Our target is the desulfoferrodoxin ferrous iron-binding domain-containing protein from Candidatus Falkowbacteria.

The target sequence: MEPQKMKDIFNPNDLEKKHTPVIERLGGDKVLVRVGIIPHVMEEAHYIESIELYCNKALIEKKGLKSGMPAEAEFTVVELKEEDVLMARETCNLHGYWESI

The starting design, a 93-residue minibinder: GKSLIRFRFTIDLDGVKLPIEVSEDPKDVKRAKKKIKKLLEENGASKEQIKRIIEQLKEFVESIKDPEKREIAKRILQNVLVILFKRLDELEQ

Folding the sequences together gives this model.
């Protein structure tokens, strides 16, 4: 399944604001992924099921989330370098599969 | 190893100018975010002023001719855009 992507980072629609993962490097080998630009709801009927982190196109880890948790996940990337390219994906139970920019 | 690309631009909040220099280095991104938050808070930036800042960032990114550099700039600036969109959302409440 091909992930959905934000079309224009300077003018996202509401769906894109809430579903596009945002990657924040915390320093060292730690990475935080939040869903999305505006925090996604985490309710029983509507929540983010999982967040995936990729480094240089290789999957590092897929973390499952449950309703009631914050729509975010922290990852450790062994020997993370500043030039490494990070990409994140998330799955919403109602709105499907989304990829970071 | 590959050296980091640096981007330089100035945010203009109706005459209050904030020069920004940033790379993919987390320290640079954190510093840029902090400076932008301070600019918005100290000047009580309106929705319209924040929208103009977003347009300035768009113009900067579109001025980058190299597609690879442009994509790097977009990834860096997404962390800045989060601050701007979050503030817009707060002001629309």
């Amino acid at each position: 399944m091909e992930p959905q992507k934000m079309k224009d980072i300077f003018n996202p629609n509401d769906l894109e604001k809430k579903h596009t993962p945002v990657i924040e490097r915390l320093g060292g080998d730690k990475v935080l992924v939040r869903v999305g630009i505006i925090p996604h709801v985490m309710e029983e009927a509507h929540y983010i099921e999982s967040i995936e982190l990729y480094c240089n196109k290789a999957l590092i880890e897929k973390k499952g989330l449950k309703s009631g948790m914050p729509a975010e996940a922290e990852f450790t990337v062994v020997e993370l370098k500043e030039e490494d390219v990070l990409m994140a994906r998330e799955t919403c139970n109602l709105h499907g599969y989304w990829e970071s920019i | 190893g590959k050296s980091l690309i640096r981007f330089r631009f100035t945010i203009d909040l109706d005459g209050v100018k904030l020069p920004i220099e940033v790379s993919e280095d987390p320290k640079d991104v954190k510093r840029a975010k902090k400076k932008i938050k301070k600019l918005l808070e100290e000047n009580g930036a309106s929705k319209e002023q924040i929208k103009r800042i977003i347009e300035q960032l768009k113009e900067f990114v579109e001025s980058i001719k190299d597609p690879e550099k442009r994509e790097i700039a977009k990834r860096i600036l997404q962390n800045v855009l989060v601050i701007l969109f979050k503030r817009l959302d707060e002001l629309e409440q």

Every structure here is computed, and every statement about binding is inferred from those structures, with nothing measured.

We begin with the D25R/L57I mutant, and the predicted verdict is an improved binder. The binder's D25 sits in a loop near the target's E82, where two negative charges meet. Arginine replaces that repulsion with a salt bridge. Nearby, the binder's E24 pairs with target R25, and its P26 reaches target L26. In helix 2, position 57 only grazes target F10 with either side chain. The charge reversal is the likelier cause, though it is not tested alone. This mutant becomes the working design.

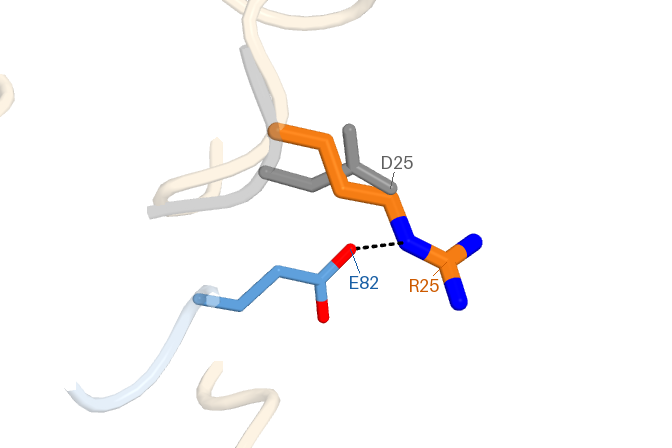
D25R beside target E82, with the old side chain in gray, the new one in orange and target residues in blue. In every panel, a dashed line is a polar contact in that particular model; the description keeps to bonds found in a majority of the models.

Carrying L4Q/I57L/Q78F/F85Y, the binder is predicted to hold the target more strongly than the working design does. In helix 3, Q78 meets only target I101, whereas phenylalanine nestles among the greasy side chains of M6, I9, I37 and I101. Tyrosine at 85 keeps the ring against target P12 and I37, and adds hydrogen bonding to the backbone of I9 and F10. Position 57 returns to leucine, and loop position 4 gives up a faint contact with target E82. The salt bridges from binder E24 and K33 disappear, so the gains in helix 3 plausibly outweigh them. We carry all four substitutions forward.

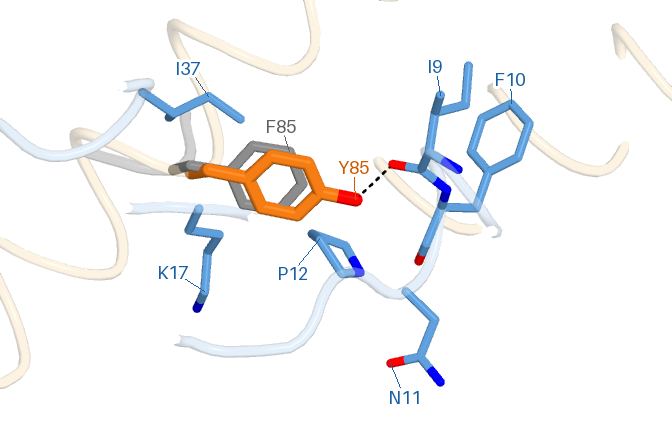
F85Y with target I9, F10, P12 and I37.

Following K74R/L77V, predicted affinity is maintained. Both positions lie in helix 3. Arginine rests against target I9 as lysine does, offering a similar long, partly hydrocarbon side chain. Valine at 77 touches target F10, which leucine does not steadily reach, but the added contact brings no evident benefit. The working design stays as it is.

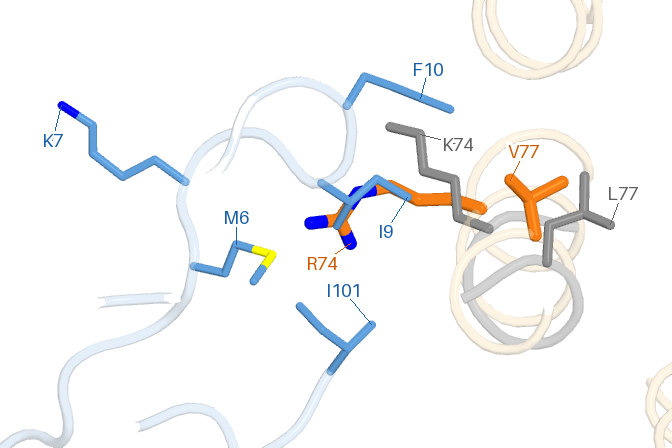
K74R/L77V near target I9 and F10.

Binding after K30N/K33F is predicted to be reduced. In helix 1, K30 brushes target R25 and L26, and the shorter asparagine loses that touch. Position 33 has no steady partner before or after. The binder's K86 also ends up near the like-charged target R34, but these small shifts do not explain the decline well, and we leave both substitutions behind.

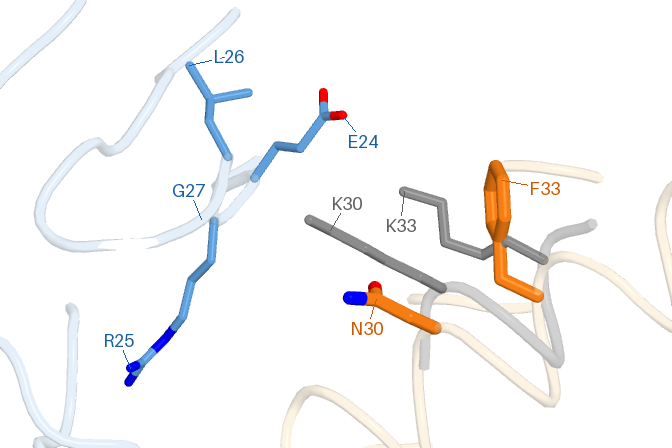
K30N/K33F opposite target E24, R25 and L26.

The K33Q/K74R mutant matches the working design in computed affinity. Glutamine at 33 stays clear of the target, and arginine at 74 again lies against target I9. So the binder can apparently do without lysine at 33, at least when another polar residue takes its place. Neither substitution is kept.

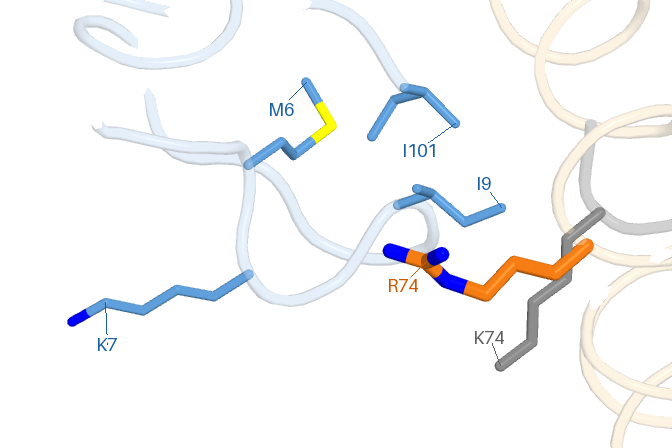
K74R with target M6, K7, I9 and I101.

For L13I/K74R, the predicted verdict is an equivalent binder. Position 13 belongs to the binder's first strand, and neither isomer makes steady contact with the target. Arginine at 74 preserves the contact with target I9. With these contacts unchanged, a tie is unsurprising, and the working design stands.

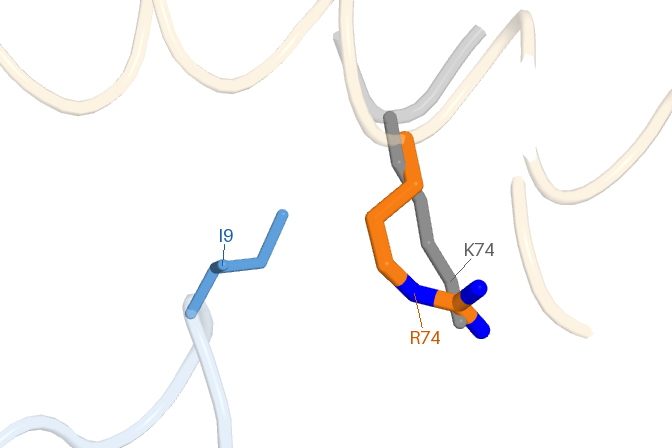
K74R beside target I9.

With K33V/K58I/K74T/V82A, the modelled interaction is far weaker than that of the working design. The binder's V82, in helix 3, spans target V22 and I37, while alanine reaches only I37. Binder Y85 and K86 lose their hold on that isoleucine as well. Positions 58 and 74 still touch target F10 and I9, respectively, and 33 remains out of contact. Thinner packing around I37 is a reasonable explanation, but four simultaneous changes prevent us from blaming alanine alone. We drop this mutant.

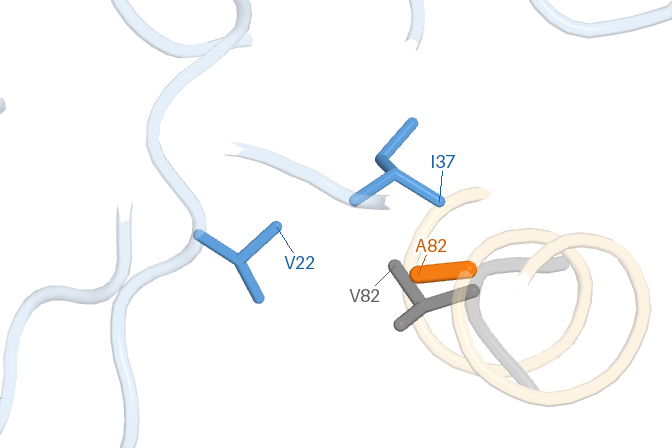
V82A facing target V22 and I37.

After K30R/L81S, expected affinity falls sharply. Arginine at 30 gains a hydrogen bond to the backbone of target R25. In helix 3, however, L81 lies against target I9 and F10, and the small, polar serine reaches neither. Binder P26 also parts from target E82, and K86 from target I37. I would infer that a hydrogen bond at the edge cannot make up for lost hydrophobic packing in the middle. The working design is retained.

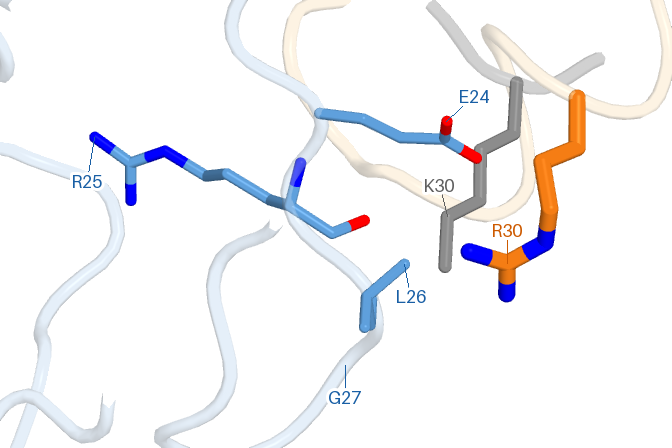
K30R near target E24, R25, L26 and G27.

Binding after L40I/K74R is unchanged in the prediction. Position 40, in helix 1, has no steady target contact as leucine or isoleucine, and position 74 keeps its contact with target I9. The binder seems to accommodate both conservative swaps, but there is no reason to adopt them.

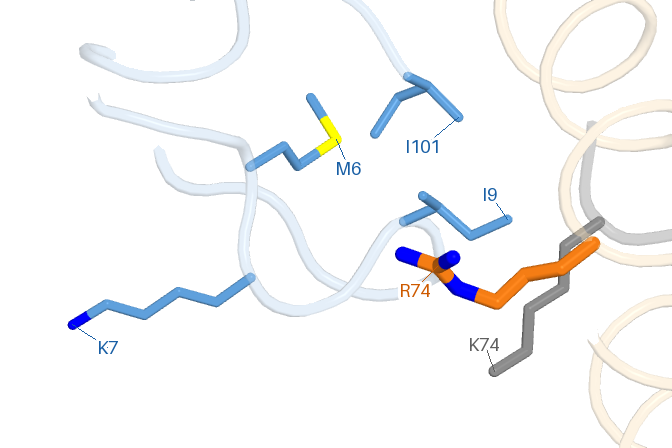
K74R alongside target M6, K7, I9 and I101.

The S3L/K74R mutant comes out level with the working design in predicted affinity. Leucine in the binder's N-terminal loop reaches target E82 and E83, which serine does not, while arginine at 74 stays on target I9. Charged glutamates are poor partners for a hydrophobic side chain, which may be why the new contacts earn nothing. We keep the working design.

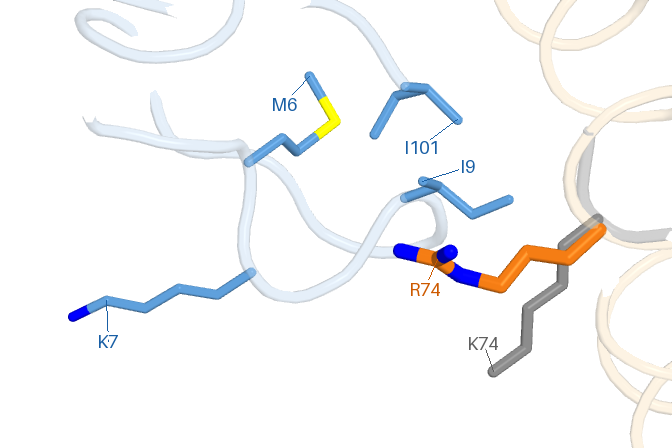
K74R and the neighboring target residues M6, K7, I9 and I101.

For K58E/K74L/F78L/L81S, the predicted verdict is an impaired binder. Serine at 81 again lets go of target I9 and F10, leucine at 78 loses target M6, and binder Y85 loses its hydrogen bond to the F10 backbone. Glutamate at 58, in helix 2, still touches F10 but brings negative charge close to target D8. On the other hand, binder L74, I54 and L57 all gain packing against F10. That may be why the decline is milder than with K30R/L81S. None of these substitutions goes forward.

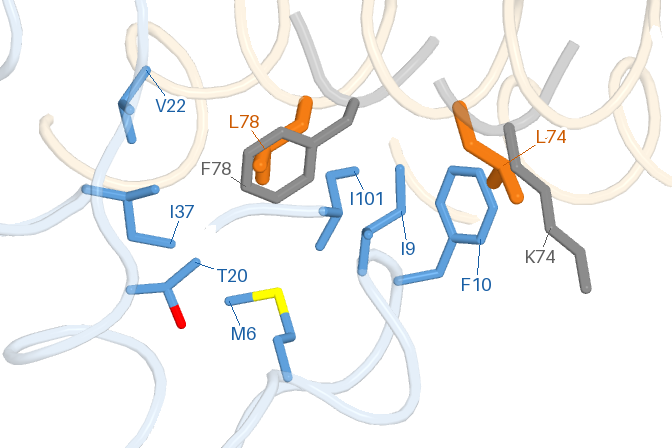
F78L/K74L among target M6, I9, F10, I37 and I101.

Carrying L57Y/F78V/V82I/Y85V, the binder is expected to engage the target much more weakly. Here two aromatic rings in helix 3 give way to short, branched side chains. Valine at 78 retains only target I101. Valine at 85 touches target K17 and I37, but loses P12 and has no hydroxyl to offer the backbone. Isoleucine at 82 keeps valine's partners, and tyrosine at 57 leans more fully on target F10. Binder D89 finds a salt bridge with K17, though it also nears target D14. Losing the rings is the most plausible cause, and we set this mutant aside.

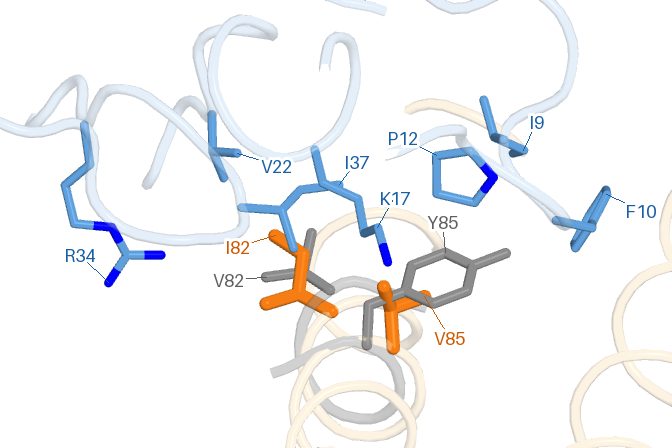
Y85V/V82I with target I9, F10, P12, K17, V22 and I37.

Following K30Q/K33A/L57Y/L81M, computed affinity drops steeply. Methionine at 81 keeps target F10 but loses I9, so being hydrophobic may not be enough at this position. Glutamine at 30 hydrogen bonds to the backbone of target R25, tyrosine at 57 again meets F10, and alanine at 33 touches nothing on the target. Binder K86 also approaches the positive target R34. With several contacts gained, the size of the drop is hard to explain from the interface alone. The working design stays.

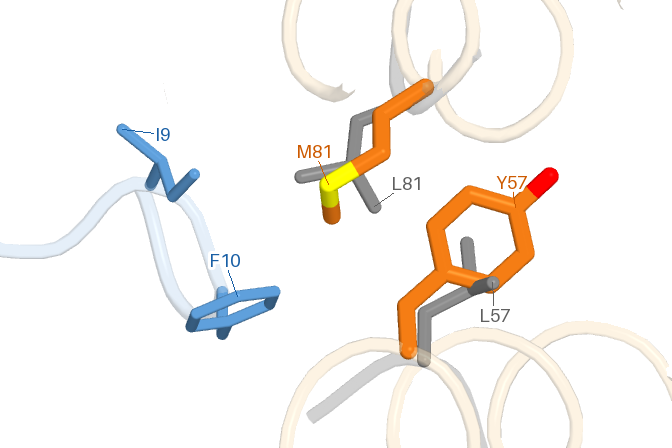
L81M/L57Y beside target I9 and F10.

Binding after P26A/F78Y is modelled as reduced. In helix 1, alanine keeps proline's contact with target R25 but loses E82. Tyrosine at 78 keeps all of phenylalanine's partners and adds target T20 and V22, so a longer list of contacts need not mean a better design. Its hydroxyl may be costly to bury in such greasy surroundings, or the binder may miss the rigidity of proline. We cannot separate the two, and keep neither.

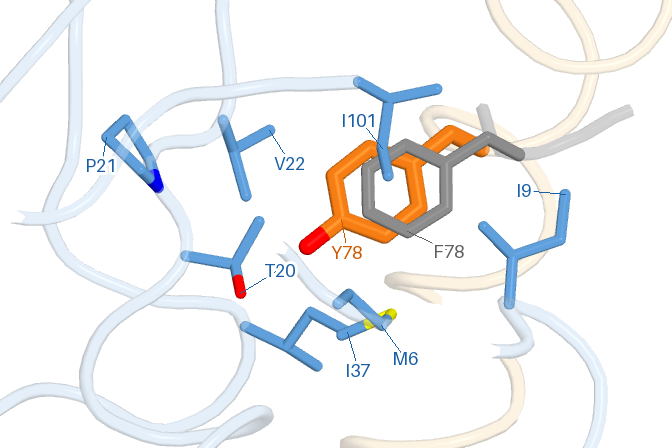
F78Y among target M6, I9, T20, V22, I37 and I101.

The V61T/K86H mutant has a predicted affinity on a par with the working design. In helix 2, threonine has much the same shape as valine and still rests against target F10. In helix 3, histidine only skims target I37 and I38, where lysine sits against I37. Both positions appear to allow some latitude, but the tie leaves the working design in place.

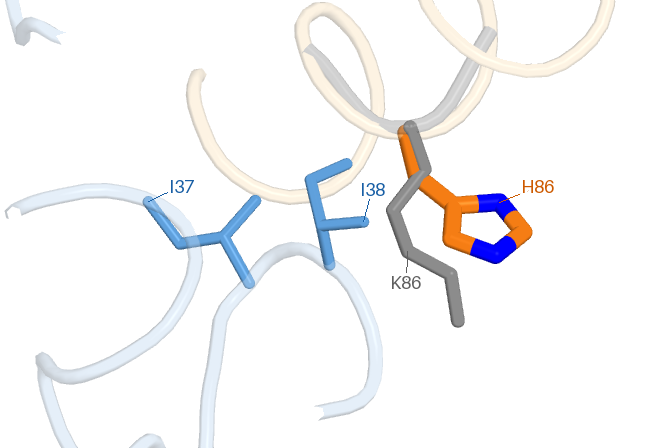
K86H near target I37 and I38.

For K58D/V61P/L81Y/D89N, the predicted verdict is a severely impaired binder. Each substituted position keeps its partners: 58 and 61 touch target F10, 81 touches I9 and F10, and 89 touches I38. Yet binder V82 and K86 both lose target I37. The bulky tyrosine may be pushing helix 3 out of place, and proline, which cannot donate a backbone hydrogen bond, may distort helix 2. We discard these substitutions too.

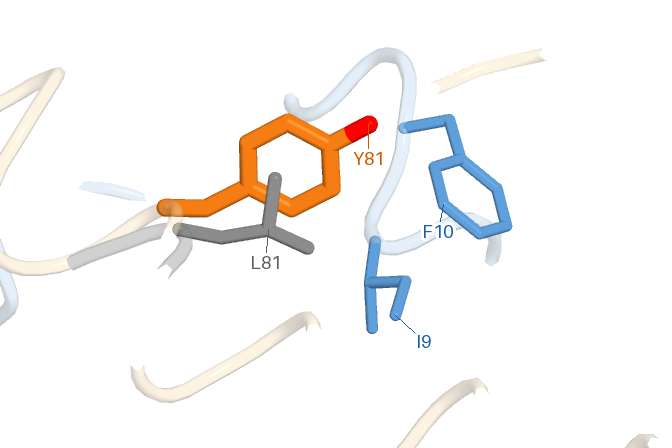
L81Y against target I9 and F10.

The best design overall is therefore the one from our second mutant. It differs from the start by L4Q/D25R/Q78F/F85Y, is predicted to bind better, and has a confidently modelled interface.

Its sequence: GKSQIRFRFTIDLDGVKLPIEVSERPKDVKRAKKKIKKLLEENGASKEQIKRIIEQLKEFVESIKDPEKREIAKRILFNVLVILYKRLDELEQ

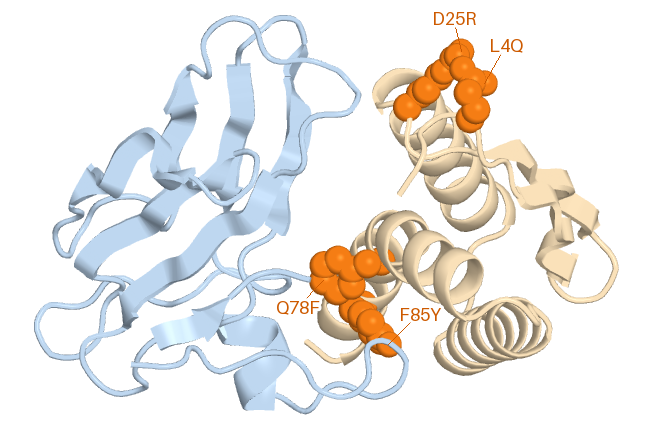
The whole final complex, with the target in pale blue, the binder in pale orange and the side chains that differ from the start as orange spheres.

So what does this target want? The predictions favor a binder whose helix 3 fits closely against the hydrophobic surface around target I9, F10 and I37. That means phenylalanine at 78 to reach from target M6 to I101, leucine at 81 to cover I9 and F10, a branched hydrophobic residue such as valine at 82 for V22 and I37, and tyrosine at 85 to combine ring packing with backbone hydrogen bonding. Around these, binder K58 and V61 flank target F10, while arginine at 25, followed by P26, suits the acidic target E82.

There is room for lysine or arginine at 74, threonine at 61 and histidine at 86, though none of these swaps improves predicted binding. Bearing in mind that the substitutions always come in groups, the predictions argue against shrinking 78, 82 or 85, replacing L81 or K30, putting proline in helix 2, and placing acidic side chains near target E82 or D8. Above all, they favor preserving the fit of helix 3 over collecting extra contacts around its edges.